The target is an antibiotic biosynthesis monooxygenase from Massilia, possibly a single domain of it. Its site is a mostly helical stretch with adjoining loops and nearby strand residues.

Target sequence: MTGTAFIITFTTRPEAASDFRAMLENLKRDLPAVAGCRGVSIFRAKDDPAVFTLVEQWDSEQAHKAHIDRLTGSGGWDAIAACLLEPPSGRYVSQL

The binder was an antibody Fv, with heavy (HC) and light (LC) chains each numbered sequentially.

Starting design: VH: EVQLVQSGPELKKPGASVKVSCKASGYRIELYSTNWVRQAPGQGLEWMGWILGALGSTTYADDFKGRFVFSLDTSVSTAYLQISSLKAEDTAVYYCERSPNTDNWGQGTLVTVSS VL: DIQVTQSPSSLSASVGDRVTITCITSTDVDNELNWYQQKPGKVPKLLISGASTLQPGVPSRFSGSGSGTDFTLTISSLQPEDVATYYCLQGEDSVLTFGQGTKVEIK

Predicted complex (target, then binder):
Amino acid sequence: MTGTAFIITFTTRPEAASDFRAMLENLKRDLPAVAGCRGVSIFRAKDDPAVFTLVEQWDSEQAHKAHIDRLTGSGGWDAIAACLLEPPSGRYVSQL
Amino acid sequence: EVQLVQSGPELKKPGASVKVSCKASGYRIELYSTNWVRQAPGQGLEWMGWILGALGSTTYADDFKGRFVFSLDTSVSTAYLQISSLKAEDTAVYYCERSPNTDNWGQGTLVTVSS
Amino acid sequence: DIQVTQSPSSLSASVGDRVTITCITSTDVDNELNWYQQKPGKVPKLLISGASTLQPGVPSRFSGSGSGTDFTLTISSLQPEDVATYYCLQGEDSVLTFGQGTKVEIK
């Protein structure tokens, strides 16, 4: 059962960190129900409360892109962007 | 004080190319999506697609796959729409807009394609 | 592909009249529907987001209602400055879709 993982790190504005955390708590519940998503693990940096890393499991890169497209089209990405200090860093990865 | 300022009107012949610019100020253009919307004379609004620099993603509506290309130049805070192999039916006003929920529209760029 | 059907295509009403414009989507879009106003020669303006959320600076005579597939924009008392074309936009799908527009005129 070959899939893909997407690792993404968000850096929020300090004043938005609490709101962003709340958003991520909702995402933890909702993301596994999205078509092609197998699960998500969410981490906060121990040394910076404004830095969050997600490890997302997907059926394919195409499934993840479809999710990003829907998130963007629905205005969900705007809510994320409004919290951010800088563009997020993300990449597709394979388990060794 | 978010503003989107688009390039001026263009008069082109069929088969030429055009590049419409959309300069953003008051925000970091690479963090947000930039939508492109077309309105032919006397017609309704058509969503063409978006570009999201934050994740390196572009999405085009079906009718706009091929001859229409979105791009960003973050060094000048500018989004671009390039249309190649222009046809008469490409005559329209082209708008850029930052995300449908933020209500920040450029002033529109009239592209006229005629022989 | 989510289809959006907006009606009527045009209407004419008197100042002070209640005006109702509808959008029907082919599938359930929850509350992901926006309403835009475009006055002649002007850029579109967002009036209502999320089916019912009135945008800042928009007069309270504008309201939006509905969820799922049936949505309504209401102008409780039409004013001369409300002459415009109104569009709905569905945002639930990864590809956005405008309704065809409703041209509102004063008798």
């Amino acid at each position: 059962m070959t899939g893909t993982a997407f690792i993404i790190t968000f850096t929020t504005r300090p004043e938005a960190a609490s709101d962003f955390r709340a958003m991520l708590e909702n995402l933890k519940r909702d993301l596994p129900a999205v078509a092609g998503c197998r699960g998500v693990s969410i981490f906060r940096a121990k040394d910076d409360p404004a830095v969050f890393t997600l490890v997302e499991q997907w059926d394919s890169e195409q499934a993840h892109k479809a999710h990003i497209d829907r998130l963007t089209g629905s205005g969900g990405w705007d809510a994320i962007a409004a919290c951010l200090l800088e563009p997020p860093s993300g990449r597709y990865v394979s388990q060794l | 004080e978010v503003q989107l300022v688009q390039s001026g009107p263009e008069l082109k012949k069929p088969g030429a190319s055009v590049k419409v610019s959309c300069k953003a100020s008051g925000y970091r253009i690479e963090l947000y999506s930039t939508n492109w919307v077309r309105q032919a004379p006397g017609q309704g609004l058509e969503w063409m697609g978006w570009i999201l620099g934050a994740l390196g993603s572009t999405t085009y509506a079906d009718d706009f796959k091929g001859r229409f290309v979105f791009s960003l130049d973050t060094s000048v805070s500018t989004a671009y729409l390039q249309i190649s192999s222009l046809k008469a039916e490409d005559t329209a006003v082209y708008y850029c807009e930052r995300s449908p929920n933020t209500d920040n529209w450029g002033q529109g760029t009239l592209v006229t394609v005629s022989s | 592909d989510i289809q959006v059907t907006q009606s009527p295509s045009s209407l004419s009403a008197s100042v002070g009249d209640r005006v109702t414009i509808t959008c029907i989507t082919s599938t359930d879009v929850d509350n992901e529907l926006n309403w835009y106003q475009q006055k002649p020669g002007k850029v579109p303006k967002l009036l209502i987001s999320g089916a019912s959320t009135l945008q800042p600076g928009v007069p309270s005579r504008f309201s939006g209602s509905g969820s799922g597939t049936d949505f309504t924009l209401t102008i409780s008392s039409l004013q001369p400055e409300d002459v415009a074309t109104y569009y709905c936009l569905q945002g639930e799908d990864s590809v956005l879709t405008f309704g065809q527009g409703t041209k509102v005129e004063i008798k």

All structures and binding effects described here were computed, not measured. Each trial modified the best design so far and was compared with it.

Trial 1, HC Leu52Thr, was predicted to be strongly deleterious. The leucine in CDR-H2 had rested against target Trp77, and the variant could not be placed reliably. Threonine, shorter and more polar, probably covered the indole ring poorly.

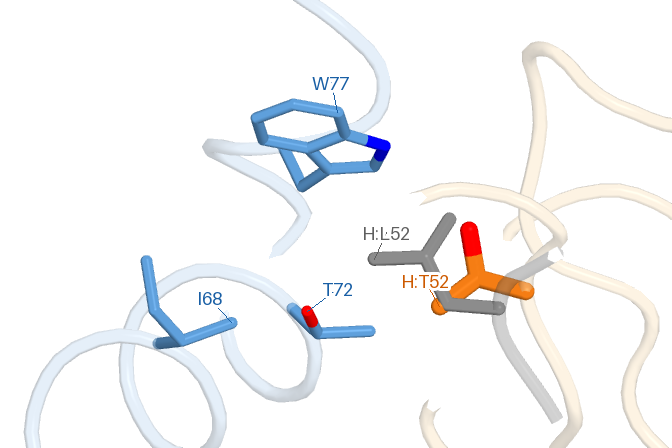
HC Leu52Thr near target Thr72 and Trp77, with the old side chain gray, the new one orange and target residues blue. Only one of the repeated predictions is pictured each time, with dashes for its possible hydrogen bonds; the description keeps to bonds found in a majority of the models.

In trial 2, HC Leu31Met + HC Leu55Gln came out far behind in the prediction, with no dependable pose. Leu31 had hydrogen-bonded through its backbone to target Trp77 and lain against Glu86 and Pro87, while Leu55 had met target Ile68 and Trp77. A polar amide may have suited that greasy patch badly, but neither change was tested alone.

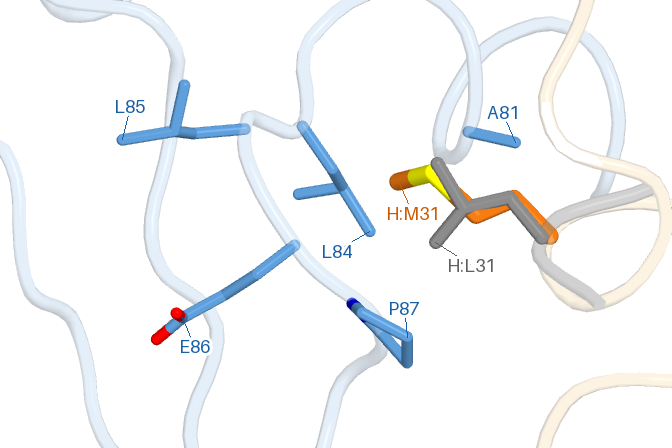
HC Leu31Met beside target Leu84, Glu86 and Pro87.

Computed binding fell sharply with HC Ser33Tyr + HC Trp50His in trial 3, and the placement became uncertain. Ser33 had only grazed target Thr72, whereas Trp50 had spread across Asp69, Thr72 and Gly73. Shrinking that broad ring or crowding its neighborhood with tyrosine could each have been responsible.

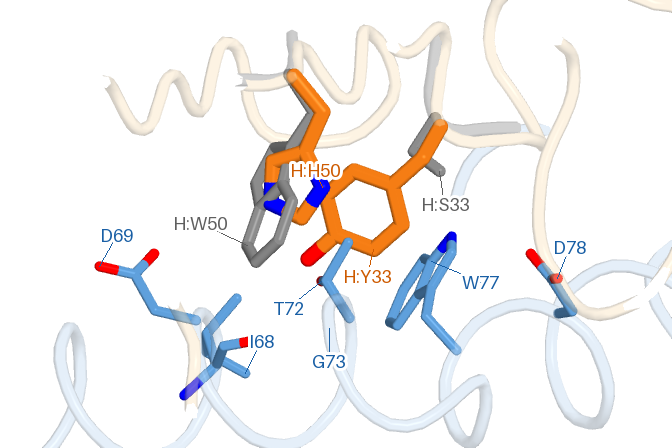
HC Ser33Tyr + HC Trp50His overlaid near target Asp69, Thr72 and Gly73.

Trial 4, HC Tyr32Glu + HC Pro100Phe, was computed to be highly unfavorable and yielded no trustworthy complex. Tyr32 had leaned on target Ala81, and Pro100 had just brushed Gly73. The pair put a negative charge near target Asp78 and a bulky ring into CDR-H3, either a plausible problem.

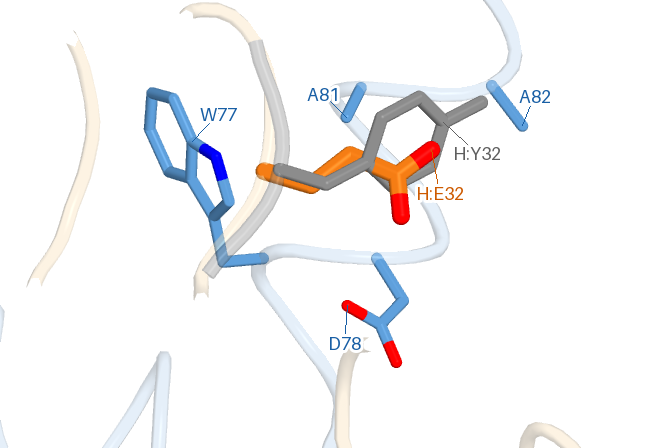
HC Tyr32Glu overlaid near target Asp78, Ala81 and Ala82.

HC Leu55Met + LC Ser94Ala, in trial 5, was predicted to be beneficial and was carried forward. Met55 kept the contacts with target Ile68 and Trp77 and also reached Phe6 and Ile8, as a longer, flexible nonpolar side chain can. Ala94 sat against target Asp69 as serine had, and HC Tyr32 gained a hydrogen bond to the target Ala82 backbone. The methionine offered the clearer explanation, though it was not isolated.

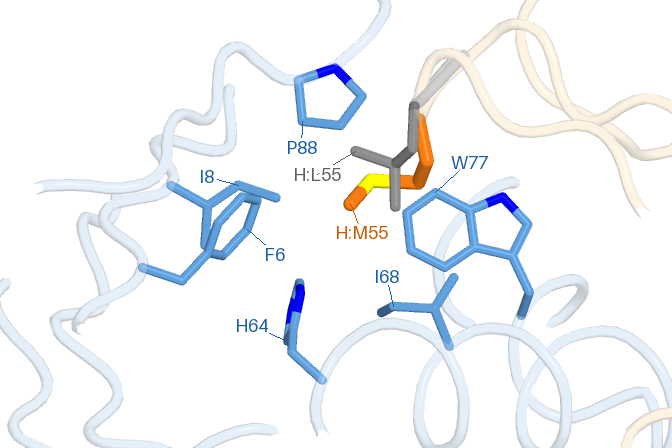
HC Leu55Met among target Phe6, Ile8, Ile68 and Trp77.

With LC Glu32Tyr + LC Gly91Phe in trial 6, computed binding went up, and both were kept. Tyr32 met target Ser74 as glutamate had, and Phe91 traded glycine's backbone hydrogen bond with Ser74 for side-chain packing. HC Asn101 also lost its bond to the Ser74 backbone. Aromatic cover around this small residue may have outweighed those losses.

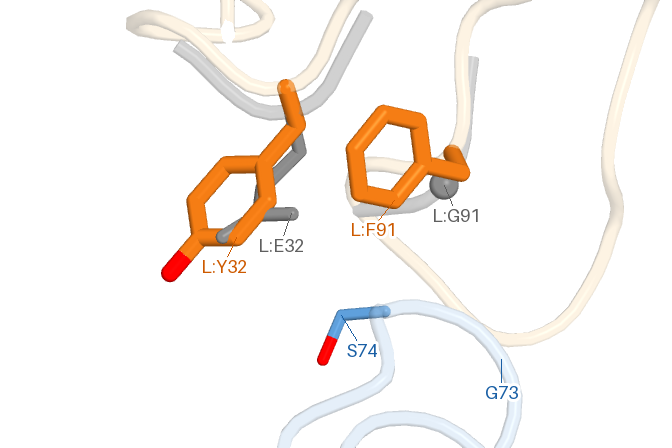
LC Glu32Tyr + LC Gly91Phe around target Gly73 and Ser74.

Trial 7, HC Leu52Ile + HC Ser57Leu, finished well behind in the prediction. Ile52 retained target Trp77 but lost Thr72, which leucine had by then reached. Leu57 exchanged serine's hydrogen bond to target Asp69 for contact with Phe6 and Tyr92. HC Trp50 picked up a bond to Asp69, but HC Tyr32 lost its bond to Ala82. The added nonpolar contact apparently did not repay the rearrangement.

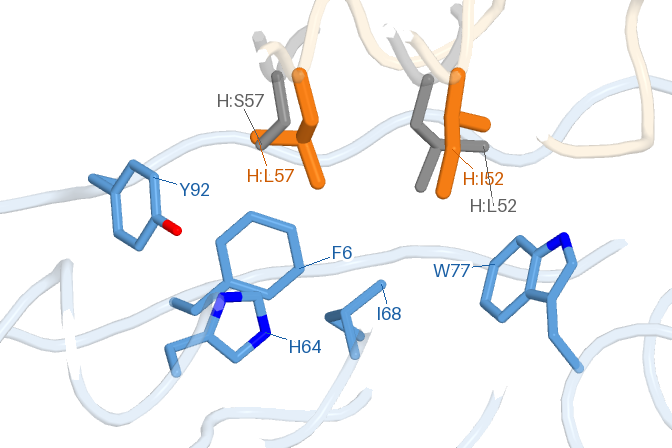
HC Leu52Ile + HC Ser57Leu overlaid near target Phe6, Trp77 and Tyr92.

For HC Pro100Asp + HC Asn101His, trial 8, the predicted effect was severely deleterious, leaving the binding mode unresolved. Pro100 had hardly met target Gly73, but Asn101 had nestled against Gly75 and hydrogen-bonded to its backbone. Histidine may have fitted that turn poorly, or aspartate may have been repelled by target Asp78.

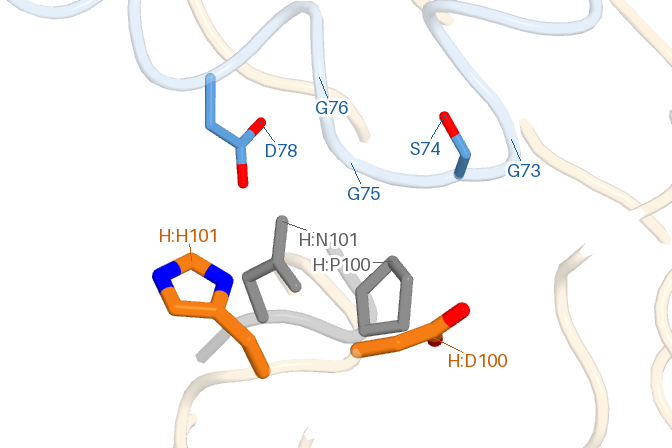
HC Pro100Asp + HC Asn101His overlaid near target Gly73, Gly75 and Asp78.

HC Ser57His alone was computed to be unfavorable in trial 9. Histidine preserved the hydrogen bond to target Asp69 and added packing against Lys65 and Asp69, so the contacts did not explain the drop.

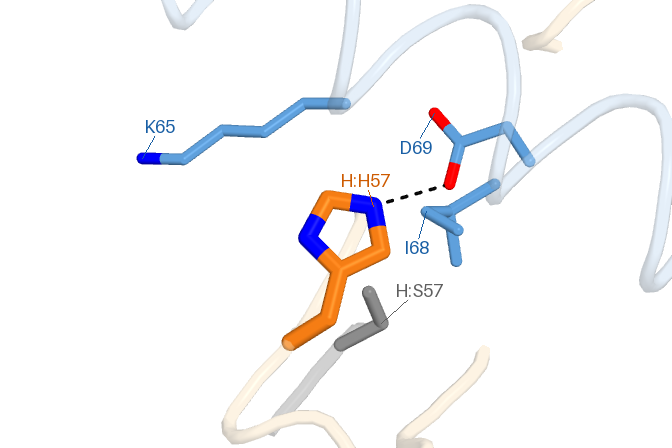
HC Ser57His beside target Lys65, Ile68 and Asp69.

In trial 10, LC Phe91His + LC Asp93Glu sent computed binding steeply down. His91 made a backbone hydrogen bond with target Ser74 in place of phenylalanine's packing, and Glu93 gave up aspartate's contact with Arg70, only skimming Gly73. The pose shifted, costing the HC Tyr32 bond to target Ala82 and the HC Leu52 contact with Thr72. These CDR-L3 changes seemed to unsettle the heavy chain too.

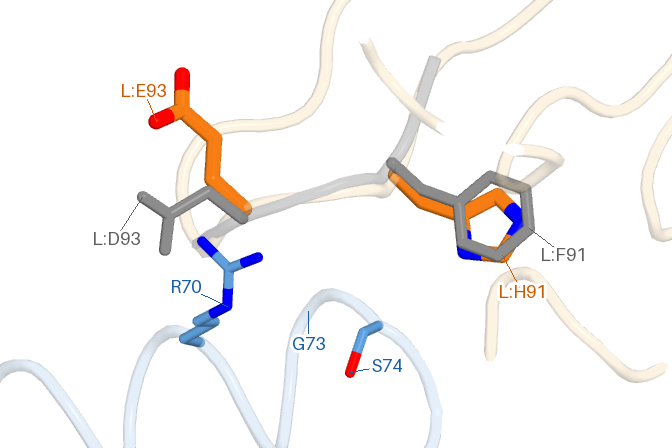
LC Phe91His + LC Asp93Glu near target Arg70, Gly73 and Ser74.

Trial 11, HC Arg28Asn + HC Leu31Gly, was predicted to be very deleterious, and no convincing pose emerged. Arg28 had hydrogen-bonded to the target Leu85 backbone, and Leu31 had bonded to Trp77 and covered Pro87. Asparagine probably lacked the reach, while glycine removed a nonpolar side chain and may have loosened CDR-H1.

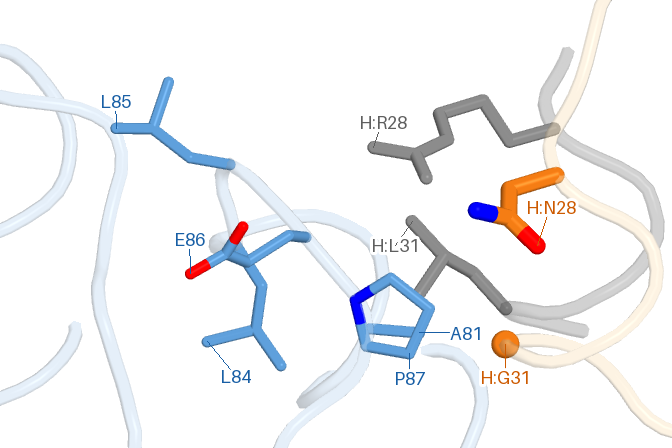
HC Arg28Asn + HC Leu31Gly beside target Leu85, Glu86 and Pro87.

HC Tyr32Asp, trial 12, came out far behind in the prediction and could not be positioned with confidence. Tyrosine had lain along target Asp78 and Ala81 and hydrogen-bonded to the Ala82 backbone. Losing the ring and adding an acid near Asp78 likely hurt, consistent with the earlier glutamate variant.

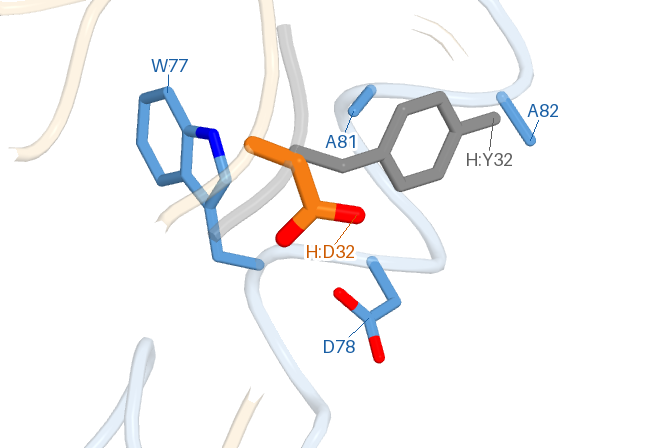
HC Tyr32Asp near target Asp78, Ala81 and Ala82.

Computed binding went down with HC Ser99Asn + HC Asn101Asp in trial 13. The original residues had hydrogen-bonded to target Asp78 and the Gly75 backbone, respectively. The variant was modelled in a different pose, with Asn99 bonding to target Glu15 and Asp19, and Asp101 to Ser18. This suggested that the original pair helped hold the Fv at its site.

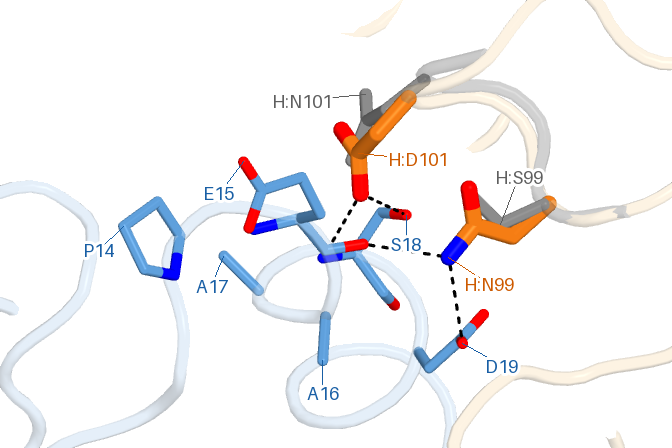
HC Ser99Asn + HC Asn101Asp overlaid near target Glu15, Ser18 and Asp19.

Trial 14, HC Ser57His + HC Pro100Val, was computed to be favorable and became the best design so far. His57 kept the bond to target Asp69 and lay against Lys65 and Ile68. Val100 lightly touched target Gly73, Ser74 and Gly75, where proline had grazed only Gly73. Since histidine alone had fallen behind, valine made the difference in this pairing. Such faint contacts explained little, but removing proline may have let CDR-H3 settle better.

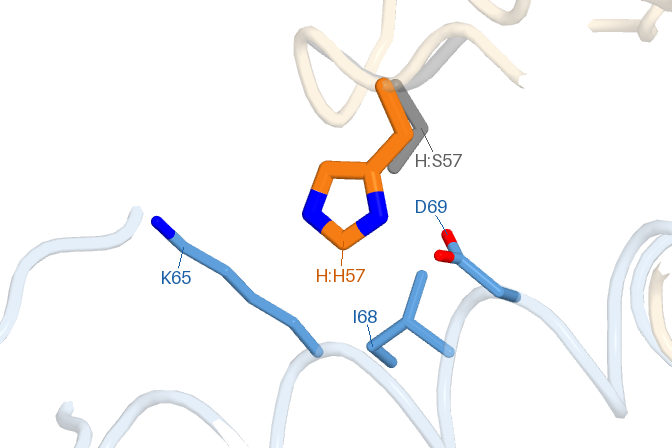
HC Ser57His with target Lys65, Ile68 and Asp69.

LC Glu92Ala was predicted to be roughly neutral in trial 15 and was not kept. Glutamate's salt bridge with target Arg70 gave way to marginal contact with Arg70 and Ser74. The bridge apparently contributed little, as is common when water competes for the charges.

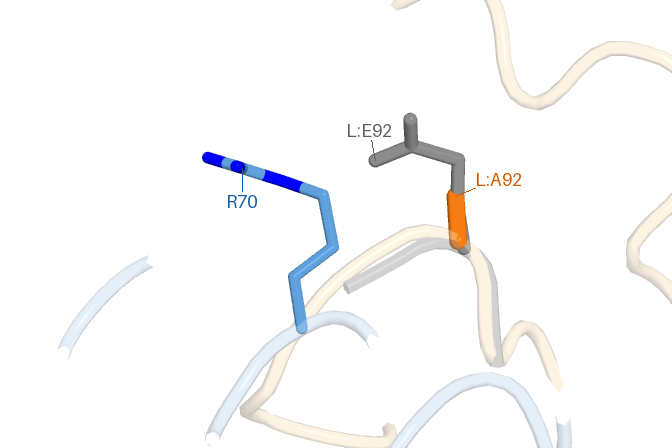
LC Glu92Ala next to target Arg70.

In trial 16, LC Phe91Arg was computed to be markedly unfavorable. Arginine replaced the packing against target Ser74 with hydrogen bonds to the Gly73 and Ser74 backbones and contact with Gly73. LC Asp93 gained a salt bridge to target Arg70, but HC Leu52 lost Thr72 and LC Leu96 lost Gly73. As in the histidine variant, polar bonds seemed a poor substitute for the phenyl ring.

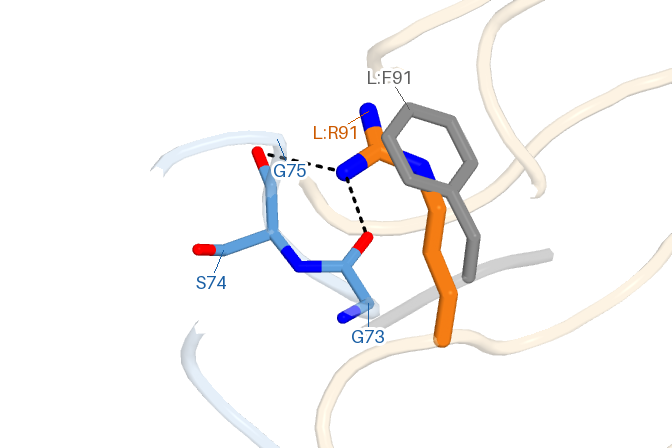
LC Phe91Arg beside target Gly73, Ser74 and Gly75.

HC Ser33Ala + LC Leu96Phe, trial 17, lowered computed binding greatly and left the pose in doubt. Ser33 had been at the fringe of target Thr72, and Leu96 had sat against Gly73. Phenylalanine may have been too bulky so close to the target backbone, though the serine could also have mattered.

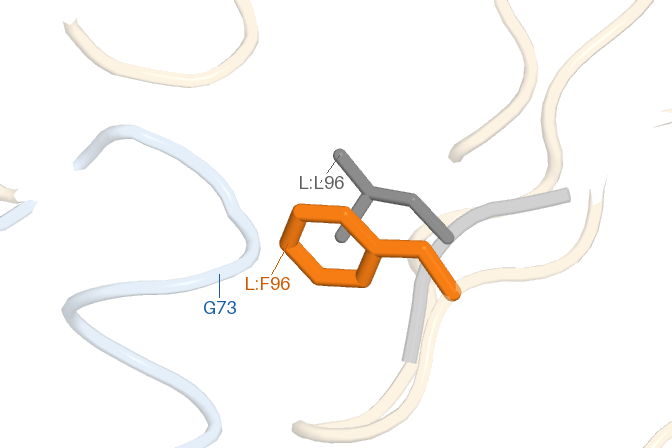
LC Leu96Phe next to target Gly73.

Trial 18, HC His57Arg, came out ahead in the prediction and was kept. Arginine turned the hydrogen bond with target Asp69 into a salt bridge, still lying against Lys65 but no longer Ile68. LC Asp93 also gained a salt bridge with target Arg70. These pairings presumably outweighed the like charge of nearby Lys65.

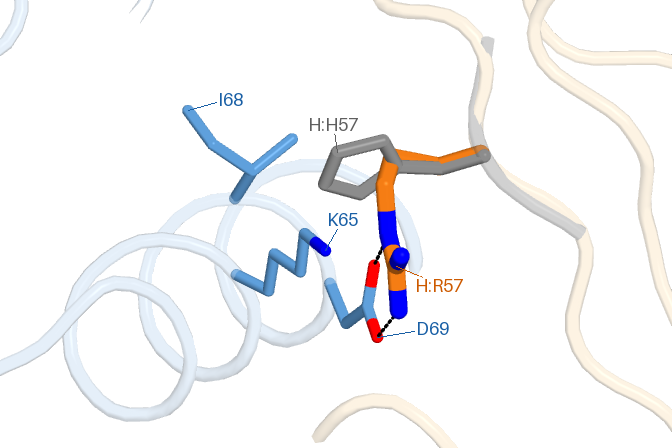
HC His57Arg near target Lys65, Ile68 and Asp69.

That variant was the best overall, with a confidently modelled interface and far better predicted binding than the start. It carried HC Leu55Met + HC Ser57Arg + HC Pro100Val + LC Glu32Tyr + LC Gly91Phe + LC Ser94Ala.

Final design: VH: EVQLVQSGPELKKPGASVKVSCKASGYRIELYSTNWVRQAPGQGLEWMGWILGAMGRTTYADDFKGRFVFSLDTSVSTAYLQISSLKAEDTAVYYCERSVNTDNWGQGTLVTVSS VL: DIQVTQSPSSLSASVGDRVTITCITSTDVDNYLNWYQQKPGKVPKLLISGASTLQPGVPSRFSGSGSGTDFTLTISSLQPEDVATYYCLQFEDAVLTFGQGTKVEIK

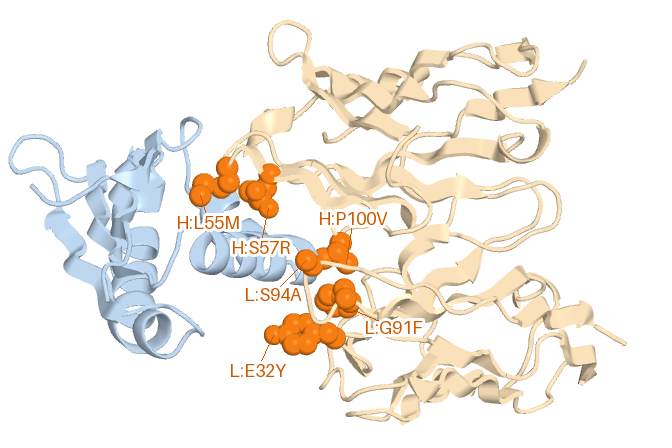
The final complex, with the target pale blue, the binder pale orange and side chains differing from the start as orange spheres.

For this target, the predictions favor nonpolar cover around its Trp77: leucine at HC 31 and 52, and methionine at HC 55 reaching target Phe6, Ile8 and Ile68. They favor aromatic rings along the helical stretch, with HC Trp50 over target Asp69 to Gly73, HC Tyr32 against Asp78 and Ala81, and LC Tyr32 and Phe91 around Ser74. Several of these preferences rest on paired changes.

Among polar contacts, they favor arginine at HC 57 facing target Asp69, and retaining HC Arg28, Ser99 and Asn101, with valine at HC 100. Near target Arg70, LC Glu92 appeared dispensable. The predictions argue against threonine at HC 52, acids at HC 32, polar or charged side chains at LC 91 and, less certainly, extra bulk at HC 33 or LC 96.